# Antibody Fv variants against a Lachnospiraceae HPr family phosphocarrier protein

The target, an HPr family phosphocarrier protein from Lachnospiraceae: MKNMNIYLNTPEDAINFVSTVSKVPYEADLSYGHCMVDAKSILGVLGMAVRKKAKLTIYGEKNMDEVAKELKRYAA

The starting Fv, numbered sequentially along each chain: VH: EVQLQQSGAELVRPGASVKLSCTASGFTFTDHLIHWVKQRPEQGLEWIGRILPADGITEYDPSFQGKATITADTSSNTAYLELSSLTSEDTAVYYCTRFFRSLEYKRDYWGQGTSVTVSS VL: DIQMTQSPASLSASVGETVTITCRASGNLNNELAWYQQKQGKSPQLLVYNANNLADGVPSRFSGSGSGTQYSLKINSLQPEDFGSYYCQHKDAFNRYTFGGGTKLEVK

Predicted structure:
Amino acid sequence: MKNMNIYLNTPEDAINFVSTVSKVPYEADLSYGHCMVDAKSILGVLGMAVRKKAKLTIYGEKNMDEVAKELKRYAA
Amino acid sequence: EVQLQQSGAELVRPGASVKLSCTASGFTFTDHLIHWVKQRPEQGLEWIGRILPADGITEYDPSFQGKATITADTSSNTAYLELSSLTSEDTAVYYCTRFFRSLEYKRDYWGQGTSVTVSS
Amino acid sequence: DIQMTQSPASLSASVGETVTITCRASGNLNNELAWYQQKQGKSPQLLVYNANNLADGVPSRFSGSGSGTQYSLKINSLQPEDFGSYYCQHKDAFNRYTFGGGTKLEVK
Repeated sequence: MKNMNIYLNTPEDAINFVSTVSKVPYEADLSYGHCMVDAKSILGVLGMAVRKKAKLTIYGEKNMDEVAKELKRYAA
Repeated sequence: EVQLQQSGAELVRPGASVKLSCTASGFTFTDHLIHWVKQRPEQGLEWIGRILPADGITEYDPSFQGKATITADTSSNTAYLELSSLTSEDTAVYYCTRFFRSLEYKRDYWGQGTSVTVSS
Repeated sequence: DIQMTQSPASLSASVGETVTITCRASGNLNNELAWYQQKQGKSPQLLVYNANNLADGVPSRFSGSGSGTQYSLKINSLQPEDFGSYYCQHKDAFNRYTFGGGTKLEVK
């Protein structure tokens, strides 16, 4: 399981983030406070996480090297 | 090889409870969501809920609140589904599963199913 | 809450025929739709995710299509192993799952 804090500054960041997370072969959640949404859902991410420090949780660990590098641009 | 091995068939009386098991192998049990799905005879699939074994955090479909309780034992790599106050509507096959939702391919993994029969 | 209506409920077809199964939703699914196959006495298996992507190991005779509120699964040139039940599935932004009512595909 992988966890990281992320920050999406613009709606375009959210779109690109969802595209990147969608490459992950595992389920993934994005949480802020008591809210949790599917990190692969553009509607959920746009509605919850733009201009907020949120936690990405990925429920798996293998085959993550390239996606993890791409995700670092969103690290908070 | 990822496997989800479920417990054997159950014949139970109305009003009783039953606890089904799903033992995982071939992956890090604590790091993956485990889901439960119900299938009544000659009917479709119903999602019951899910658990993250590492933290014991659950989510349920609203229609299964109060009916289903999902737990996990990380020392035995086993998830459980407990069904309470059984009625004939609970007669079904119950699956545990690990879903995938990525463009990168591995198949989803399902247990073989556990048949529960509620008879008076 | 999104409701999904799958049609037809049952379908008879011969080997070599092409069939299409539809899933209609009460609201926009934003391509968050999967298709599952279940053969008699077996566990379900993923066929299609995100409306139009084939899962690993799925033959190319299967294809998913659609957007918004209407989605389809097409099976070209049916093979004997394709008979069984088919389900659409939606996952909402709150990680809750809904299955369609299913389509039973039987040999004619």

Every structure and binding change described here was a computational prediction, not a measurement.

## CDR-H3, CDR-L1 and the light framework

Heavy R101G, in CDR-H3, was flagged as probably tighter in the predictions than the starting design. The arginine had only grazed target E27 and K40, and the glycine sat loosely against target P25, Y26 and E27. Elsewhere, heavy H32 gained a hydrogen bond to target E61, and heavy L103 packed against target P25. Removing a long side chain that made no firm contact may have let the loop settle against the target. This variant became the reference, the best design so far and the base for further mutations.

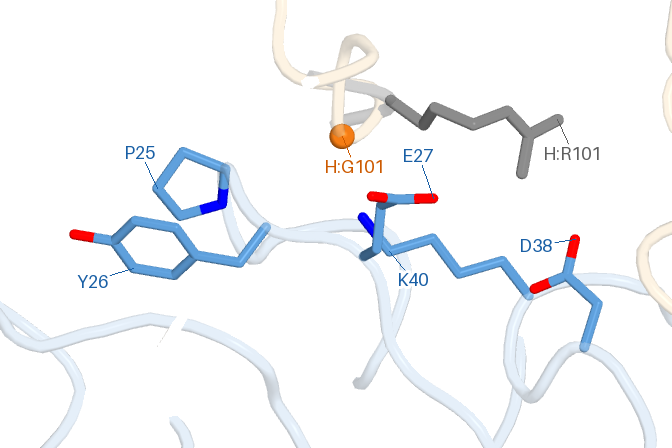
Heavy R101G beside target P25, Y26, E27, D38 and K40, with the old side chain in gray, the new one in orange and target residues in blue. In every panel, a dashed line is a polar contact in that particular model; only those that persist from model to model count as bonds in the text.

Light N30D+E32R, modelled in complex with the target, appeared to be a stronger binder. In CDR-L1, light E32 had hydrogen-bonded to and packed against target S41. The arginine kept the packing, formed a salt bridge with target D38 and hydrogen-bonded to the backbone of target K40. Light N30 had merely brushed target I42 and L43, and the aspartate brushed only I42. Exchanging a negative charge for a positive one near an aspartate was the likelier source of the gain, although neither mutation was tried alone. Both were carried forward.

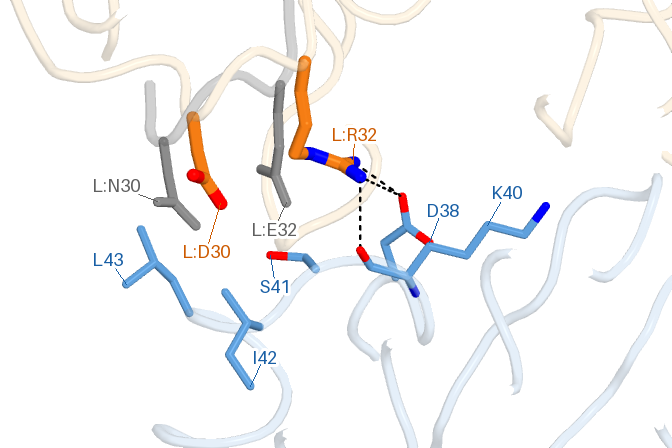
Light N30D+E32R with target D38, K40, S41, I42 and L43.

Light Y49A was classed as affinity-enhancing in the prediction. Neither the tyrosine nor the alanine at this framework position made a lasting contact with the target, so the contacts did not explain the gain. The mutation joined the reference.

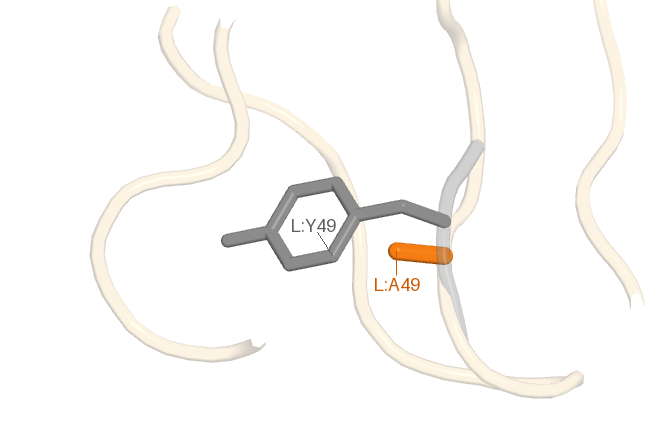
Light Y49A, with no target residue near enough to be drawn.

Heavy F99R was predicted to be probably indistinguishable from the reference. The CDR-H3 phenylalanine had only skimmed target E27, whereas the arginine hydrogen-bonded to the backbone of target P25. The rest of the loop traded contacts. Heavy L103 packed against target K40, while heavy E104 formed a salt bridge with that lysine and packed against target P25. In exchange, heavy G101 lost the backbone hydrogen bond it made to target K40 in the reference, and heavy S102 and Y105 came off target P25. The gains and losses seemed to cancel, and the phenylalanine stayed.

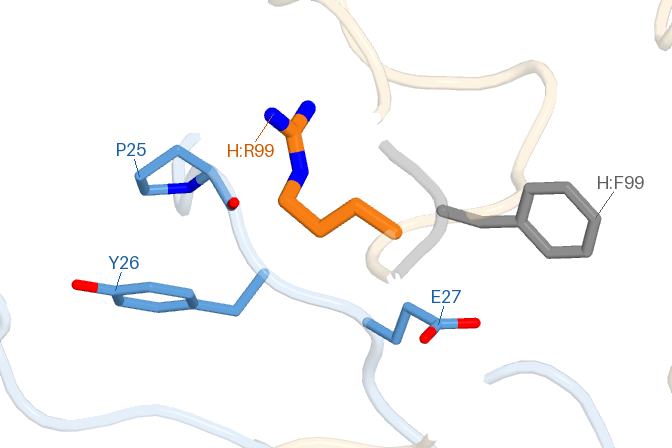
Heavy F99R with target P25, Y26 and E27.

## Around target E27, D29 and D38

Once modelled on the target, heavy L33R + light F94H looked like a far weaker binder. Heavy L33, in CDR-H1, had packed against target E27 and Y59. The arginine formed salt bridges with target E27 and D29, and both packed against and hydrogen-bonded to target Y59. In CDR-L3, light F94 had rested on target V37, and the histidine replaced that hydrophobic contact with a hydrogen bond to the backbone of target M36.

Meanwhile, heavy R50 lost its salt bridge to target D29, and light K91 lost its own to target E27. The new arginine may have competed for carboxylates that already had partners, but the lost packing on target V37 could also have mattered. Neither mutation was kept.

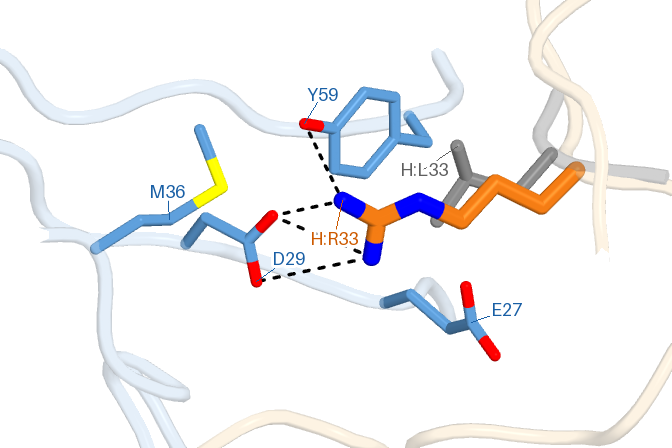
Heavy L33R with target E27, D29, M36 and Y59.

The prediction for heavy G101S was affinity-reducing. The serine preserved the glycine's backbone hydrogen bond to target K40, added a hydrogen bond to the backbone of target Y26 and packed against target E27. Those extra contacts did not account for a loss. Glycine can adopt backbone angles that strain other residues and leaves room for a close approach, and either property may have counted here. The reference kept its glycine.

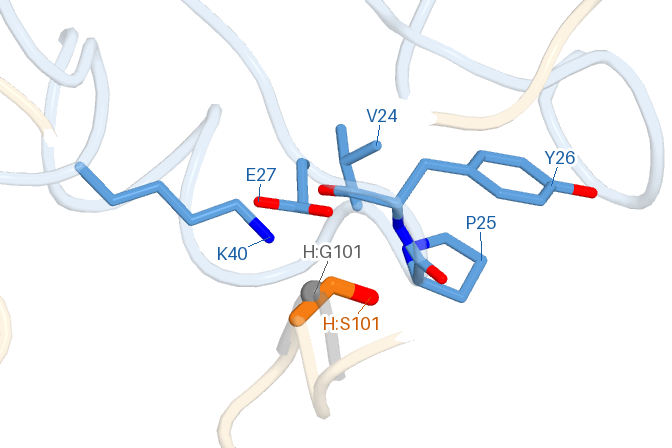
Heavy G101S with target V24, P25, Y26, E27 and K40.

Heavy R50G was flagged as likely to bind far more loosely than the reference. In CDR-H2, the arginine had formed a salt bridge with target D29. With glycine, the Fv could not be placed reliably on the target, so no new contacts could be read. The result suggested that this charge pair helped anchor the complex, though glycine also removed bulk and could have loosened the local backbone. The variant was dropped.

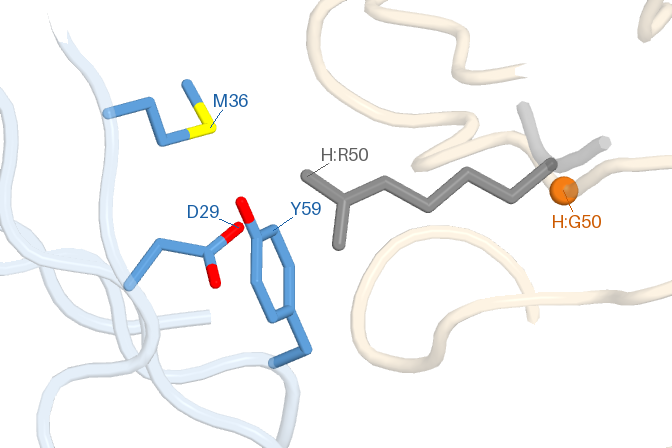
Heavy R50G laid onto the earlier design's pose, with target D29, M36 and Y59.

The light K91Y variant also appeared, in modelling, to be a much weaker binder. The CDR-L3 lysine had made salt bridges to target E27 and D38, and the tyrosine variant had no dependable binding pose. A flexible, positively charged side chain suits a position between carboxylates. A neutral ring could not offset their charge and may also have fitted poorly. The lysine was retained.

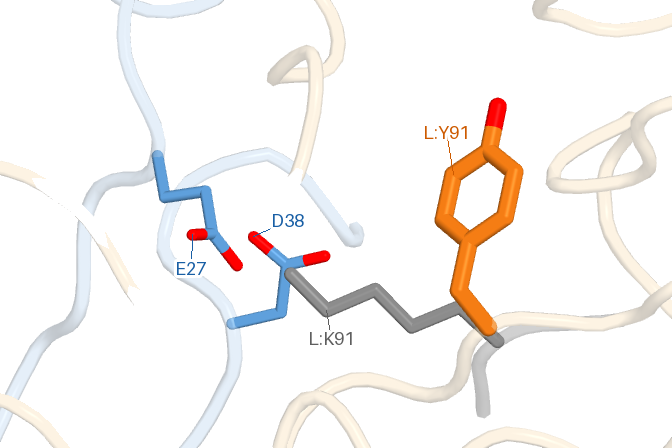
Light K91Y overlaid on the earlier design's pose, with target E27 and D38.

Heavy L33Y+G101P was classed as strongly affinity-reducing by prediction. The tyrosine kept the leucine's packing against target E27 and Y59 and added a hydrogen bond to target D29. The proline retained a backbone hydrogen bond to target K40 and packed against target P25 and Y26. However, heavy D31 lost its packing on target M1 and its hydrogen bond to that residue's backbone, and it no longer lay near the like charge of target E61. A larger ring in CDR-H1 or a stiffer CDR-H3 could have disturbed that edge of the interface. The two effects could not be separated, and the pair was set aside.

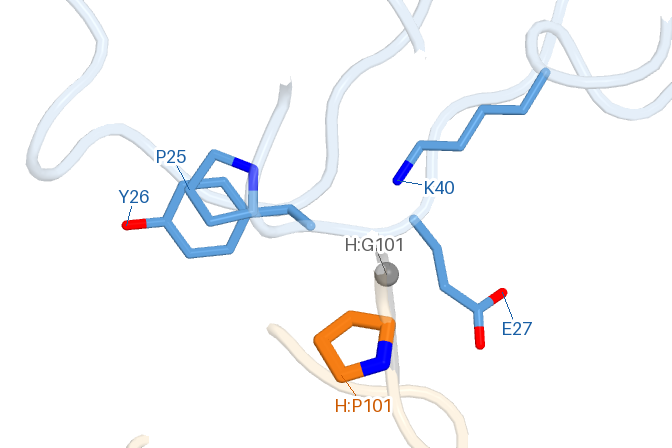
Heavy G101P with target P25, Y26, E27 and K40.

## From the target's N-terminus to K40 and S41

Heavy D31T came out as probably looser than the reference. In CDR-H1, the aspartate had packed against target M1 and hydrogen-bonded to its backbone, despite lying near the negative charge of target E61. Threonine removed the like-charge pairing but kept only the packing. Heavy H32 also lost a hydrogen bond to the backbone of target Y59, and heavy Y105 came away from target P25. The lost contacts apparently outweighed any relief from repulsion, so the mutation was not adopted.

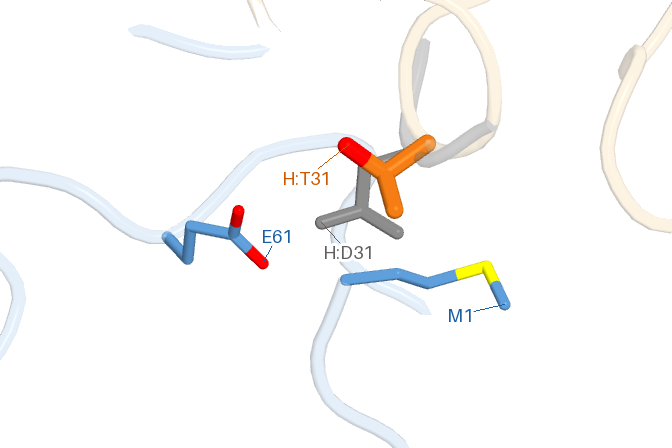
Heavy D31T with target M1 and E61.

Modelled with the target, heavy R50W + light R32Q seemed a far weaker binder. Heavy R50 had paired with target D29, while light R32 had paired with target D38 and contacted target K40 and S41. Neither tryptophan nor glutamine could supply a positive charge, and no credible pose emerged. Because replacing heavy R50 alone had already had this effect, the variant said little about light R32. Both arginines stayed.

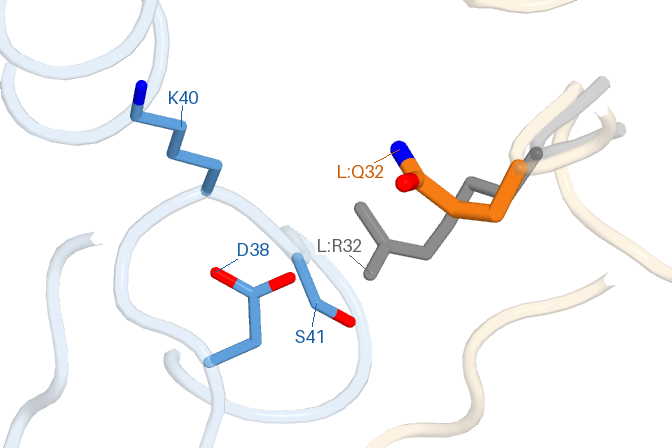
Light R32Q in the variant laid onto the earlier design's pose, with target D38, K40 and S41.

Heavy G101R, which restored the starting residue, was predicted to be strongly affinity-reducing. In place of the glycine's backbone hydrogen bond to target K40, the arginine made a backbone-to-backbone hydrogen bond with target E27 and packed against target E27 and Y59. The pose shifted. Heavy L103 gained a backbone hydrogen bond with target P25, and heavy E104 hydrogen-bonded to target Y26. Heavy D31 lost its bond to the backbone of target M1 and moved away from target E61, and heavy H32 came off target Y26. Together with the serine result, this suggested that the reference pose accommodated a side chain here poorly. Glycine remained.

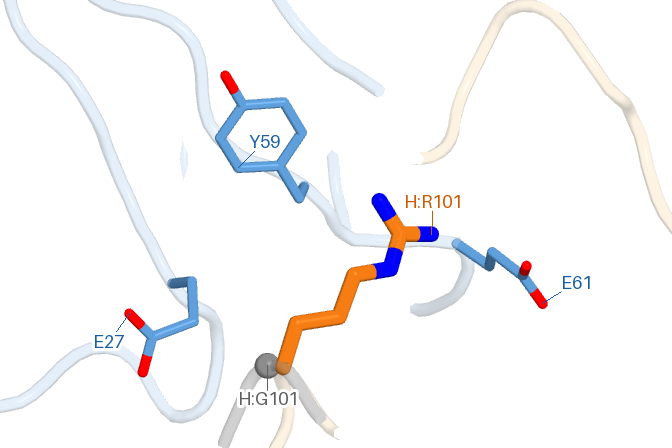
Heavy G101R with the old binder laid onto the new pose, beside target E27, Y59 and E61.

Heavy D31W was flagged as probably looser than the reference in the model. The tryptophan packed against target M1 and E61 and removed the like-charge pairing, but it lacked the aspartate's hydrogen bond to the M1 backbone. As with threonine, packing did not seem to substitute for that polar contact. The aspartate was kept.

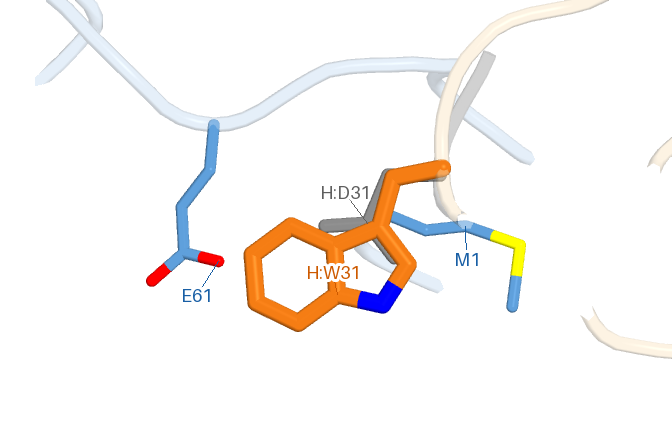
Heavy D31W with target M1 and E61.

The modelled heavy R50A + light R32F variant looked like a much weaker binder. Alanine removed the charge that had paired with target D29. Phenylalanine could reproduce neither the salt bridge to target D38 nor the side-chain hydrogen bond to the backbone of target K40. Again the Fv found no trustworthy pose, and again the loss of heavy R50 might have been sufficient to explain it. The reference was unchanged.

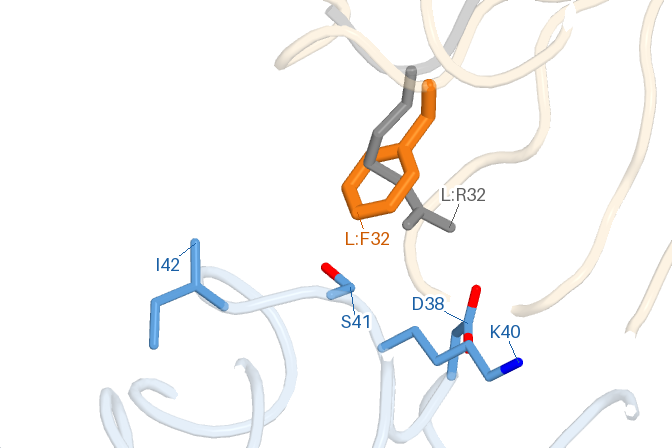
Light R32F in the variant overlaid on the earlier design's pose, with target D38, K40, S41 and I42.

## CDR-H2 and its neighbouring loops

Heavy L52R+S102G was classed as affinity-enhancing in the computed comparison. In CDR-H2, heavy L52 had packed against target M1 and Y59. The arginine gave up M1 but kept the packing on Y59 and added a hydrogen bond to it, as a long side chain with a polar tip can. In CDR-H3, heavy S102 had packed against target P25, whereas the glycine only grazed target V24, P25 and Y26.

Elsewhere, heavy T28 gained a backbone hydrogen bond to target E61, heavy T28 and D31 both packed against that glutamate, and heavy H32 left target Y26. The new bond to Y59, a more flexible CDR-H3 or both may have helped seat CDR-H1. The pair was carried into the reference together.

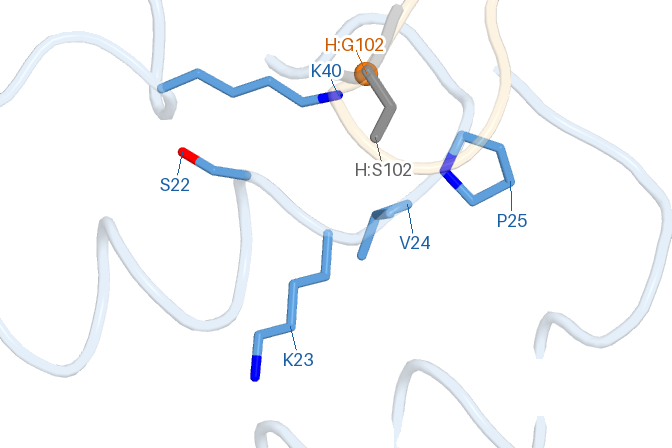
Heavy S102G with target S22, K23, V24, P25 and K40.

Heavy D31S was probably no tighter or looser than this new reference, according to the prediction. Serine kept the hydrogen bond to the backbone of target M1, the packing on target M1 and E61, and a backbone-to-backbone hydrogen bond with target G60. The like-charge pairing with E61 disappeared, and heavy R52 gained packing on target M1. Although the background differed from that of the threonine and tryptophan variants, the comparison suggested that the bond to M1 mattered more than the charge. With no clear gain, the aspartate stayed.

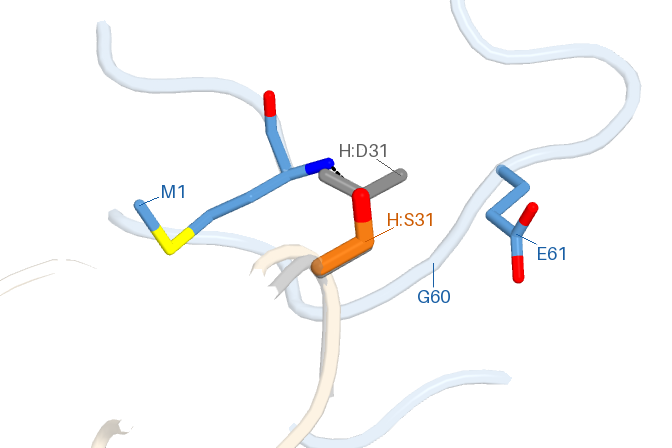
Heavy D31S with target M1, G60 and E61.

Heavy R50K, modelled in the complex, appeared to be a far weaker binder. The arginine's salt bridge to target D29 was lost, and the lysine came only into glancing contact with target D29 and M36. Heavy T28 and D31 also lost their packing on target E61, and heavy T28 lost its backbone hydrogen bond there. Positive charge alone was not enough, which pointed to arginine's longer reach and flat guanidinium group as the useful features. The mutation was not kept.

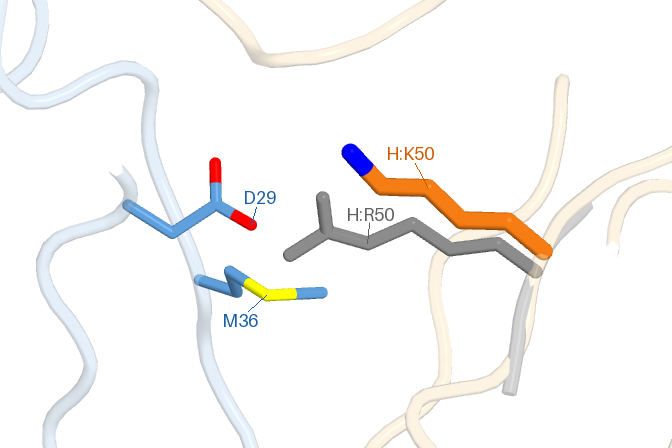
Heavy R50K with the old binder laid onto the new pose, beside target D29 and M36.

## The resulting Fv and the target's preferences

The best design overall carried heavy L52R+R101G+S102G and light N30D+E32R+Y49A. It was predicted to bind far better than the starting Fv, and its interface was modelled with confidence.

Its sequence: VH: EVQLQQSGAELVRPGASVKLSCTASGFTFTDHLIHWVKQRPEQGLEWIGRIRPADGITEYDPSFQGKATITADTSSNTAYLELSSLTSEDTAVYYCTRFFGGLEYKRDYWGQGTSVTVSS VL: DIQMTQSPASLSASVGETVTITCRASGNLDNRLAWYQQKQGKSPQLLVANANNLADGVPSRFSGSGSGTQYSLKINSLQPEDFGSYYCQHKDAFNRYTFGGGTKLEVK

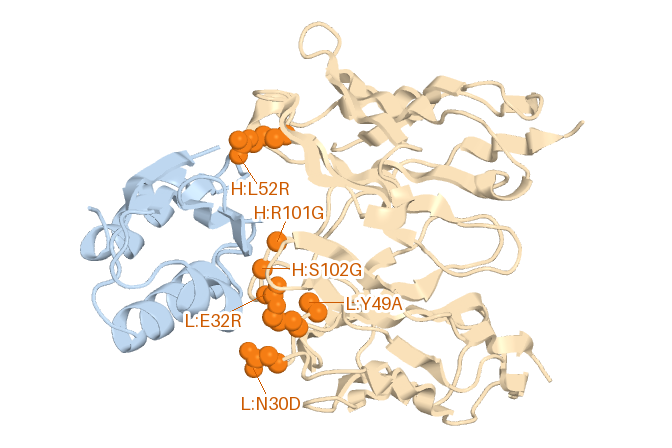
The whole final complex, with the target in pale blue, the binder in pale orange and the side chains that differ from the start as orange spheres.

Above all, the predictions favored well-placed positive charges against target E27, D29 and D38. The clearest needs were arginine at heavy 50, facing target D29, and lysine at light 91, between target E27 and D38. Arginine at light 32 also paired with target D38, though its contribution was never isolated. Around these charges, heavy H35 and light Y97 hydrogen-bonded to target E27, light N95 to target D29, and the light A93 backbone to target D38. None of those supporting positions was varied.

Toward the edges, the predictions favored glycine at heavy 101, whose backbone bonded to target K40, and aspartate or serine at heavy 31, able to hydrogen-bond to the backbone of target M1. The favored design also kept heavy L33 against target E27 and Y59 and light F94 on target V37. Heavy R52, which bonded to target Y59, was supported only in combination with heavy G102, and the benefit of light A49 remained unexplained.

The predictions disfavored replacing heavy R50, even with lysine, putting tyrosine at light 91, adding a side chain at heavy 101, and giving up the hydrogen bond at heavy 31. Larger residues at heavy 33 also fared badly, though only in paired variants. New contacts at a mutated position were a poor guide on their own, especially when they came at the expense of established ones elsewhere.